The target was the cell division protein BolA from unclassified Gammaproteobacteria.

Target sequence: MQSLGTGDECTRVAMLQSPVFKGGGMDLAKLEIEMKDQLNADQVELALDGNRLSVLAVASCFSDLNRVKRQQKVYAFLNAFIADGTLHAVSIKALSPEELS

Starting minibinder sequence: PPSLAERVREAARVSAIRLREVARALGIAPDARLLDVSISDEGLLRARYAFPSDRLRANVYFDDEGWPLVSVFAADAEEDEGATQFVFPPLPQ

Modelled complex:
């Protein structure tokens, strides 16, 4: 078993709060790739309109989570941008694969 | 363990603080008015609010750890689908 923080599929989210984002601003492509990898997601789509971000995330890890916990998982990727004022609002759809049908 | 009445009181306290922050972030009047507190279909404690000046409503959900999720949506919307959302860590006790 790995000892370096690669536990379950939903616990790898903290890396998006690194100084790299502080220096580089918001890179949607990098954020989308990181979210898809960390959530082991089937689908992640980001759309930015000024200071409002829309997120669609489809991942099996959401199946056992209530809406508050699903939102928390997605927000972990966004906290730094919200804190520095890059984002004023977000719209998050966090779905399990079963809920798409 | 907190009683339901204590949970409702705390939810209202946290909601009042967080909804002022939400209003500032959205550039709307900070005039949220509590409509009710109930248990949602998902089993979460939910506080419902009106923002009368801007014709918006907000739902504030709390899970068993007390982290608020705020959904803001048009007052004439049927549900909070597509709502603008904010997530906050719990406030100190």
């Amino acid at each position: 078993m790995q000892s370096l923080g690669t536990g379950d599929e939903c616990t790898r989210v903290a890396m998006l709060q690194s100084p790299v984002f502080k220096g580089g601003g918001m890179d949607l492509a990098k954020l989308e790739i990181e979210m898809k990898d960390q959530l082991n997601a089937d689908q992640v789509e980001l759309a930015l309109d000024g200071n409002r971000l829309s997120v669609l995330a489809v991942a099996s890890c959401f199946s056992d989570l209530n809406r508050v916990k699903r939102q928390q998982k997605v927000y972990a990727f966004l906290n730094a941008f919200i804190a520095d004022g890059t984002l004023h609002a977000v719209s998050i759809k966090a779905l399990s694969p079963e809920e798409l049908s | 363990p907190p009683s339901l009445a204590e949970r409702v009181r705390e939810a209202a306290r946290v909601s009042a603080i967080r909804l002022r922050e939400v209003a500032r972030a959205l550039g709307i009047a900070p005039d949220a008015r509590l409509l009710d507190v109930s248990i949602s279909d998902e089993g979460l404690l939910r506080a419902r609010y009106a923002f009368p000046s801007d014709r918006l409503r907000a739902n504030v959900y709390f899970d068993d750890e007390g982290w608020p999720l705020v959904s803001v949506f048009a007052a004439d919307a049927e549900e909070d689908e597509g709502a603008t959302q904010f997530v906050f860590p719990p406030l100190p006790q």

All structures, and the effect of every sequence change on binding, were inferred by computational prediction rather than measured.

The first mutant carried P68A, in strand 4 of the binder, where the proline had no steady contact with the target. Predicted binding moved upward, and the mutant became the current lead. A68 made no steady contact either, but the pose shifted: binder E42 came to rest against target N66 instead of R67, and binder L69 left target V68. Proline lacks a backbone NH and fits poorly in most strands, so its removal may have helped indirectly.

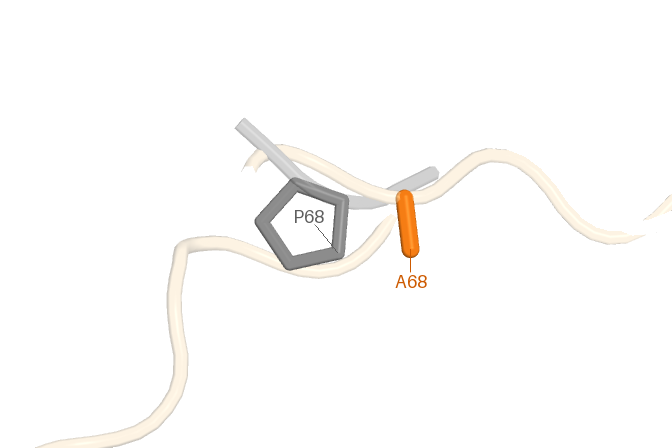
P68A, with no target residue near enough to draw; close-ups show the old side chain in gray, the new one in orange and target residues in blue. The close-ups each come from a single predicted structure, whose polar contacts are dashed; the text goes by what most predictions agree on, which may be fewer bonds.

S40D replaced a strand 1 serine that had no steady partner on the target. The variant's predicted affinity stayed about level with the current lead, and the substitution was not kept. The pose shifted, and binder D40 and D41 both formed salt bridges with target R67. Binder E42 and D80 already paired with that arginine, so further negative charge may have had little to add.

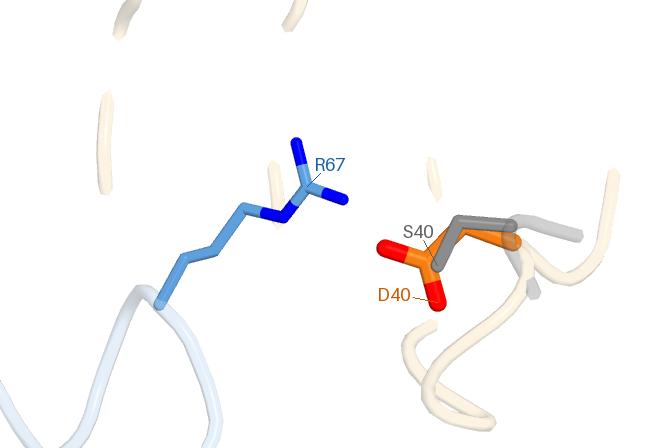
S40D with target R67.

S71R changed a strand 4 serine that also lacked steady target contact. Judged against the current lead, its modelled hold on the target was looser, and it was set aside. The mutant could not be placed reliably. A positive charge near target R67 may have been unwelcome in this background, although no contact established that.

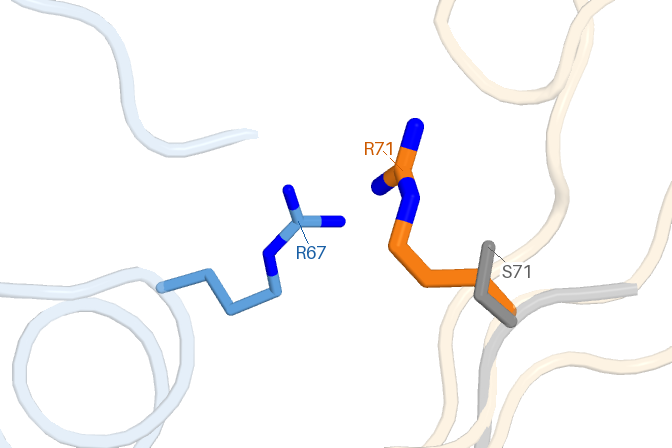
S71R laid onto the earlier design's pose, with target R67.

The next mutant combined A25P, Y61I and D64A. Binder A25, in helix 1, had made a backbone hydrogen bond to target R52; Y61, in strand 3, had lain against target R67 and hydrogen-bonded to it; and loop residue D64 had grazed target K69. The variant gained predicted affinity and became the current lead. P25 and A64 had no steady contacts, while I61 leaned on target V68. In the shifted pose, binder L69 regained target V68, E79 paired with target R67, and the A83 backbone bonded to target S91. Binder E42 and D80 lost their salt bridges to target R67, and W67 left target Y75. Better nonpolar packing around target V68 may have helped, but no substitution could be credited individually.

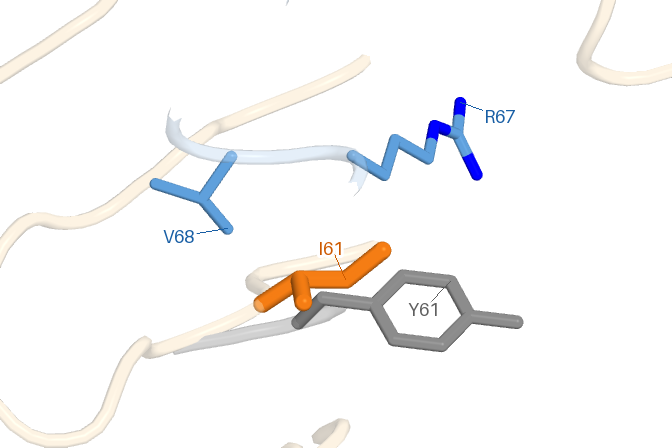
Y61I with target R67 and V68.

D63Y, L69N, T84W and F86M were introduced together. Binder D63, in strand 3, had touched target V68 and formed a salt bridge with K69, and L69, in strand 4, had nestled against target R67, V68 and Q71. In strand 5, T84 had bonded to target R52 and touched A89, while F86 had only brushed target Y75. The predicted effect on binding was steeply downward, and the set was dropped. No dependable pose emerged. Removing both a charge pair and a central nonpolar side chain was a plausible cause, although the four changes were not separable in this mutant.

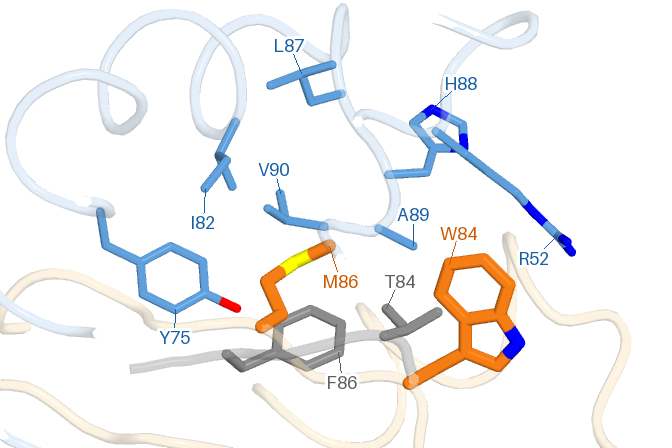
T84W and F86M with target R52, Y75, I82, L87, H88, A89 and V90.

Another mutant carried E42D, A83P and V87A. In the binder's loops, E42 had rested on target N66 and A83 had made a backbone hydrogen bond to target S91, while V87, in strand 5, had sat against target Q71, Q72 and Y75. Predicted affinity sank far below the current lead, which was retained. The binding mode was uncertain. Proline could have disturbed the backbone bond, and alanine would fill less of the space beside the target helix, but neither effect was isolated.

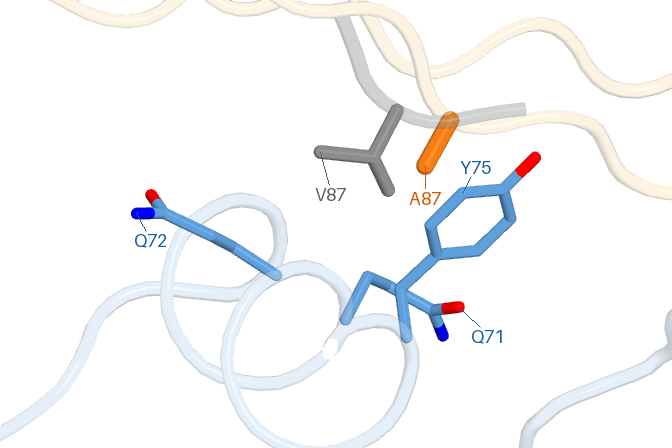
V87A with target Q71, Q72 and Y75.

W67F altered the strand 4 tryptophan that lay against target Q72. Compared with the current lead, the variant's computed hold was much looser, and it was discarded. F67 still touched target Q72, so the contacts alone did not explain the decline. The broader tryptophan ring may have covered that surface more fully or supported neighbouring binder residues.

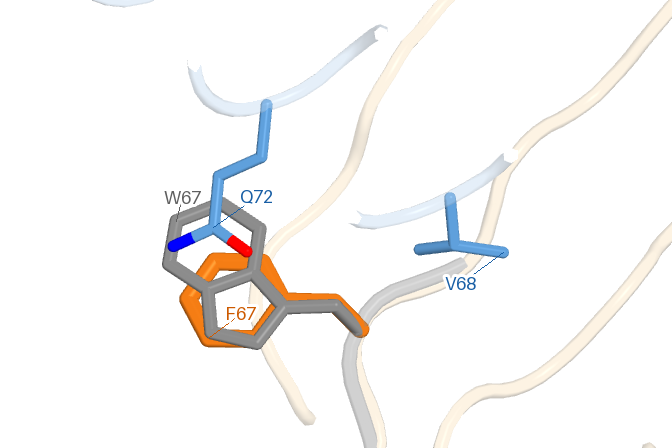
W67F with target V68 and Q72, the old binder laid onto the new pose.

D63Y was then tested alone, replacing the aspartate that touched target V68 and paired with K69. The variant lost a great deal of predicted affinity and was not kept. Its position on the target was unresolved. Tyrosine cannot offer the target lysine a negative charge, which probably mattered, and this substitution alone could have accounted for the decline of the earlier quadruple mutant.

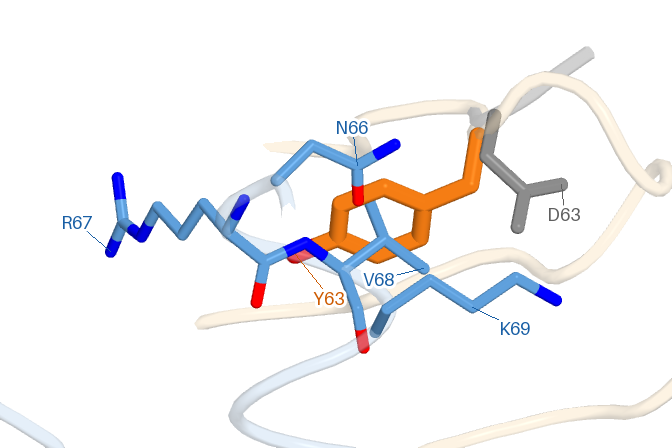
D63Y laid onto the earlier design's pose, with target N66, R67, V68 and K69.

D54S changed a binder loop residue with no steady target contact. Predicted binding fell sharply, and the aspartate was retained. S54 made no steady contact either, leaving the result unexplained by the interface. An effect on loop shape or overall charge was possible.

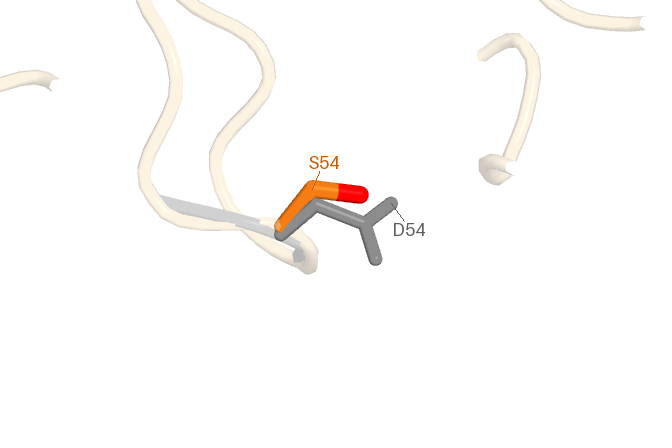
D54S, the old binder laid onto the new pose, with no target residue near enough to draw.

D80Y replaced a loop aspartate that made only glancing contact with target K93. The variant's expected affinity dropped well below the current lead, and it was rejected. No trustworthy pose was obtained. The aspartate had paired with target R67 in earlier poses, so its charge may have suited this basic neighbourhood better than a bulky neutral ring.

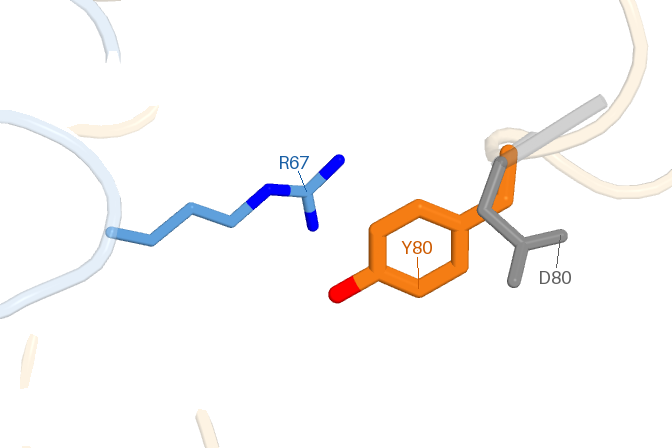
D80Y with target R67.

W67H returned to the binder tryptophan beside target Q72. Relative to the current lead, the modelled grip was far weaker, and the substitution was not adopted. H67 kept the contact with target Q72 and added a hydrogen bond to it. Binder D80 gained a salt bridge with target R67, while T84 lost its bond to target R52. As with phenylalanine, the smaller ring seemed a poor substitute, and the new polar contacts did not compensate.

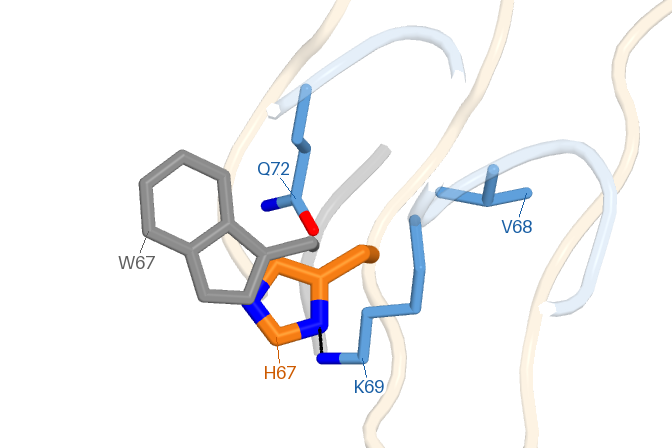
W67H with target V68, K69 and Q72.

A29E, D63A and V87I were combined. Binder loop residue A29 had no steady contact, D63 had engaged target V68 and K69, and V87 had met target Q71, Q72 and Y75. The variant was predicted to lose much of its affinity and was dropped. It could not be docked with confidence. Loss of the charge at binder position 63 was again a likely contributor, so little could be concluded about the other two changes.

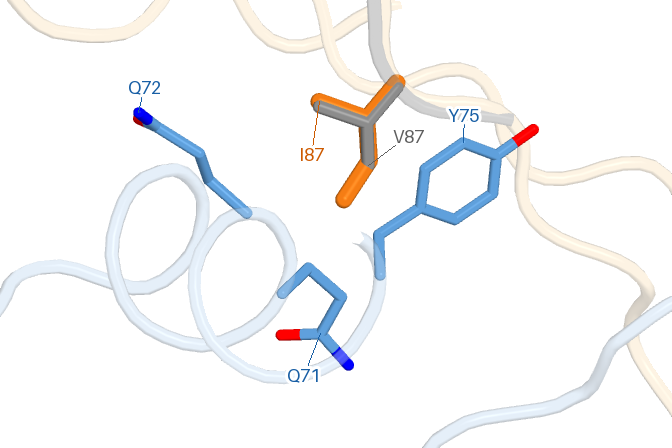
V87I laid onto the earlier design's pose, with target Q71, Q72 and Y75.

S40D was revisited in the current lead, which now included A25P, Y61I and D64A; the serine still had no steady target contact. Predicted binding rose sharply, and this mutant became the current lead. Binder D40, D41 and E42 all formed salt bridges with target R67. The contrast with the earlier test suggested a dependence on background: the arginine had since lost its bonds to binder E42, Y61 and D80, and may have had more to gain from an acidic cluster.

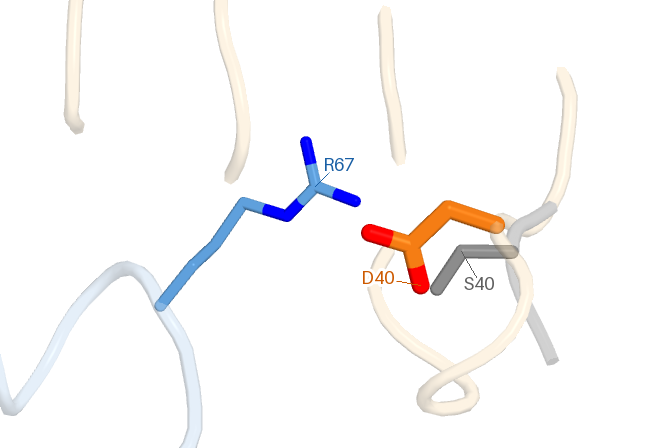
S40D with target R67.

The following mutant carried E42H, D63L and L69F. Binder E42 had touched target N66 and held R67 through both a salt bridge and a hydrogen bond to its backbone. Binder D63 had contacted target V68 and K69, and L69 had lain against target R67, V68 and Q71. Computed affinity fell far beneath the current lead, and none of the changes was kept. No reliable arrangement was found. Two acidic partners of basic target residues had been removed and a central side chain enlarged, any of which could have contributed.

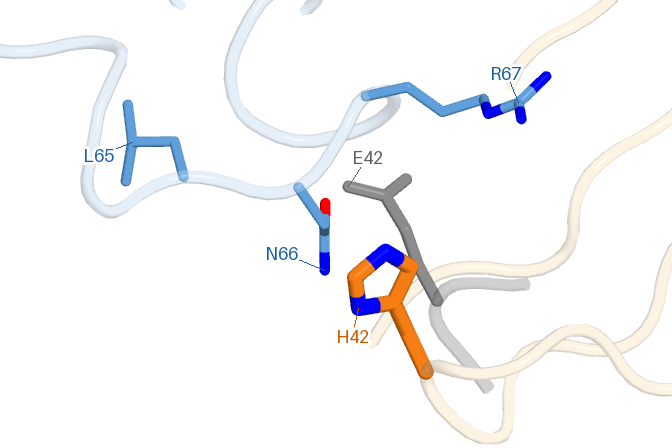
E42H laid onto the earlier design's pose, with target L65, N66 and R67.

D63L was next examined by itself, again replacing the binder's partner for target V68 and K69. Against the current lead, its predicted hold was much looser, and it was set aside. The pose was again uncertain. Leucine is close to aspartate in shape and might have suited the target valine, so the result, like that for tyrosine, pointed to the importance of the charge.

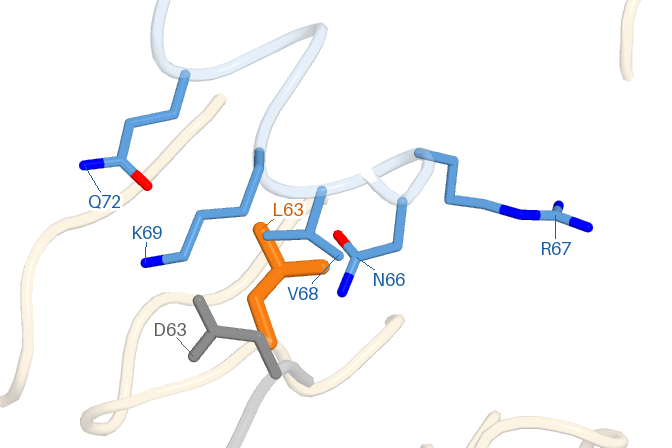
D63L laid onto the earlier design's pose, with target N66, R67, V68, K69 and Q72.

I61Y, S71R, A83G and Q85S were made together. Binder I61 had touched target R67 and V68, S71 had no steady contact, and the A83 backbone had bonded to target S91. Binder Q85, in strand 5, had lain against and bonded to target Q71, and had also bonded to the backbones of target V90 and I92. The variant gained predicted affinity and became the current lead. The restored Y61 lay against target R67 and hydrogen-bonded to it, and binder L44 also met that arginine. G83 kept the bond to target S91, and S85 kept those to target Q71 and V90 but not I92. Binder T84 lost its bond to target R52. R71 made no steady contact and, though unfavorable alone earlier, was tolerated here. Closer enclosure of target R67 may have helped, but the gain belonged to the set as a whole.

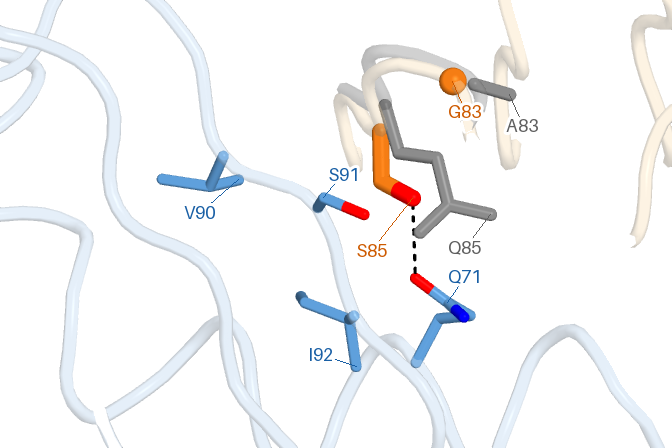
Q85S and A83G with target Q71, V90, S91 and I92.

G83L, T84V and V87F changed residues that had, respectively, bonded through the backbone to target S91, touched target A89, and rested against target Q71, Q72 and Y75. Predicted binding turned steeply downward, and the current lead was retained. L83 and V84 preserved their predecessors' contacts, but F87 reached only target Q72 and Y75, and binder W67 lost target Q72. The phenyl ring may have crowded the tryptophan away, although its effect was not isolated.

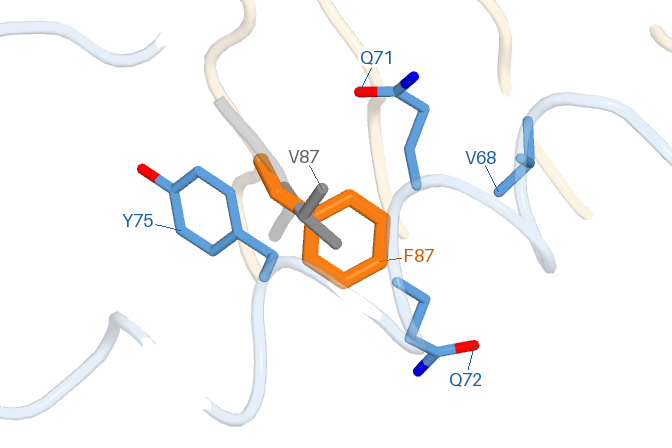
V87F with target V68, Q71, Q72 and Y75.

The best design overall carried A25P, S40D, D64A, P68A, S71R, A83G and Q85S, with position 61 returned to tyrosine. It was predicted to bind far better than the starting design, with a confidently modelled interface.

Final sequence: PPSLAERVREAARVSAIRLREVARPLGIAPDARLLDVSIDDEGLLRARYAFPSDRLRANVYFDAEGWALVRVFAADAEEDEGGTSFVFPPLPQ

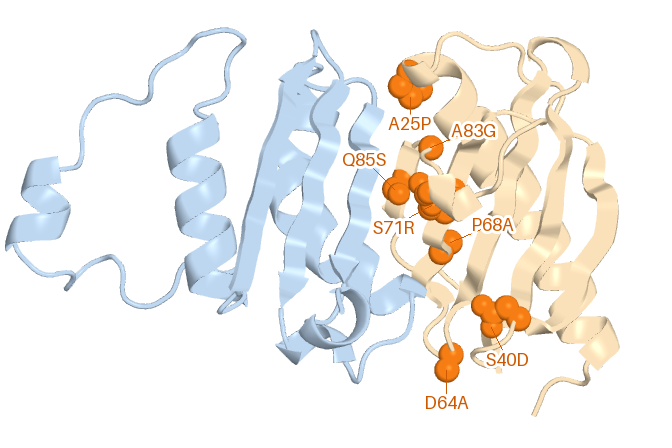
The final complex, with the target in pale blue, the binder in pale orange and side chains that differ from the start as orange spheres.

Overall, the predictions favored a binder that met the target's basic helix residues with acidic side chains. Target R67 was engaged by binder D40, D41 and E42 and flanked by L44 and Y61, while target K69 paired with binder D63 and E65. Beside these charges, the favored design placed leucine at binder position 69 against target R67, V68 and Q71, tryptophan at 67 against target Q72, and valine at 87 against target Q71, Q72 and Y75. Binder residues 83 to 85 followed the target strand from A89 to S91, where small side chains at 83 and 85 were compatible with the backbone hydrogen bonds.

The predictions argued most directly against removing the charge at binder position 63, shrinking the ring at 67, or introducing D54S or D80Y, even though those two aspartates had little or no target contact when replaced. Substitutions at binder positions 42, 69, 84 and 87 occurred only in unfavorable combinations, which gave weaker grounds for leaving them unchanged.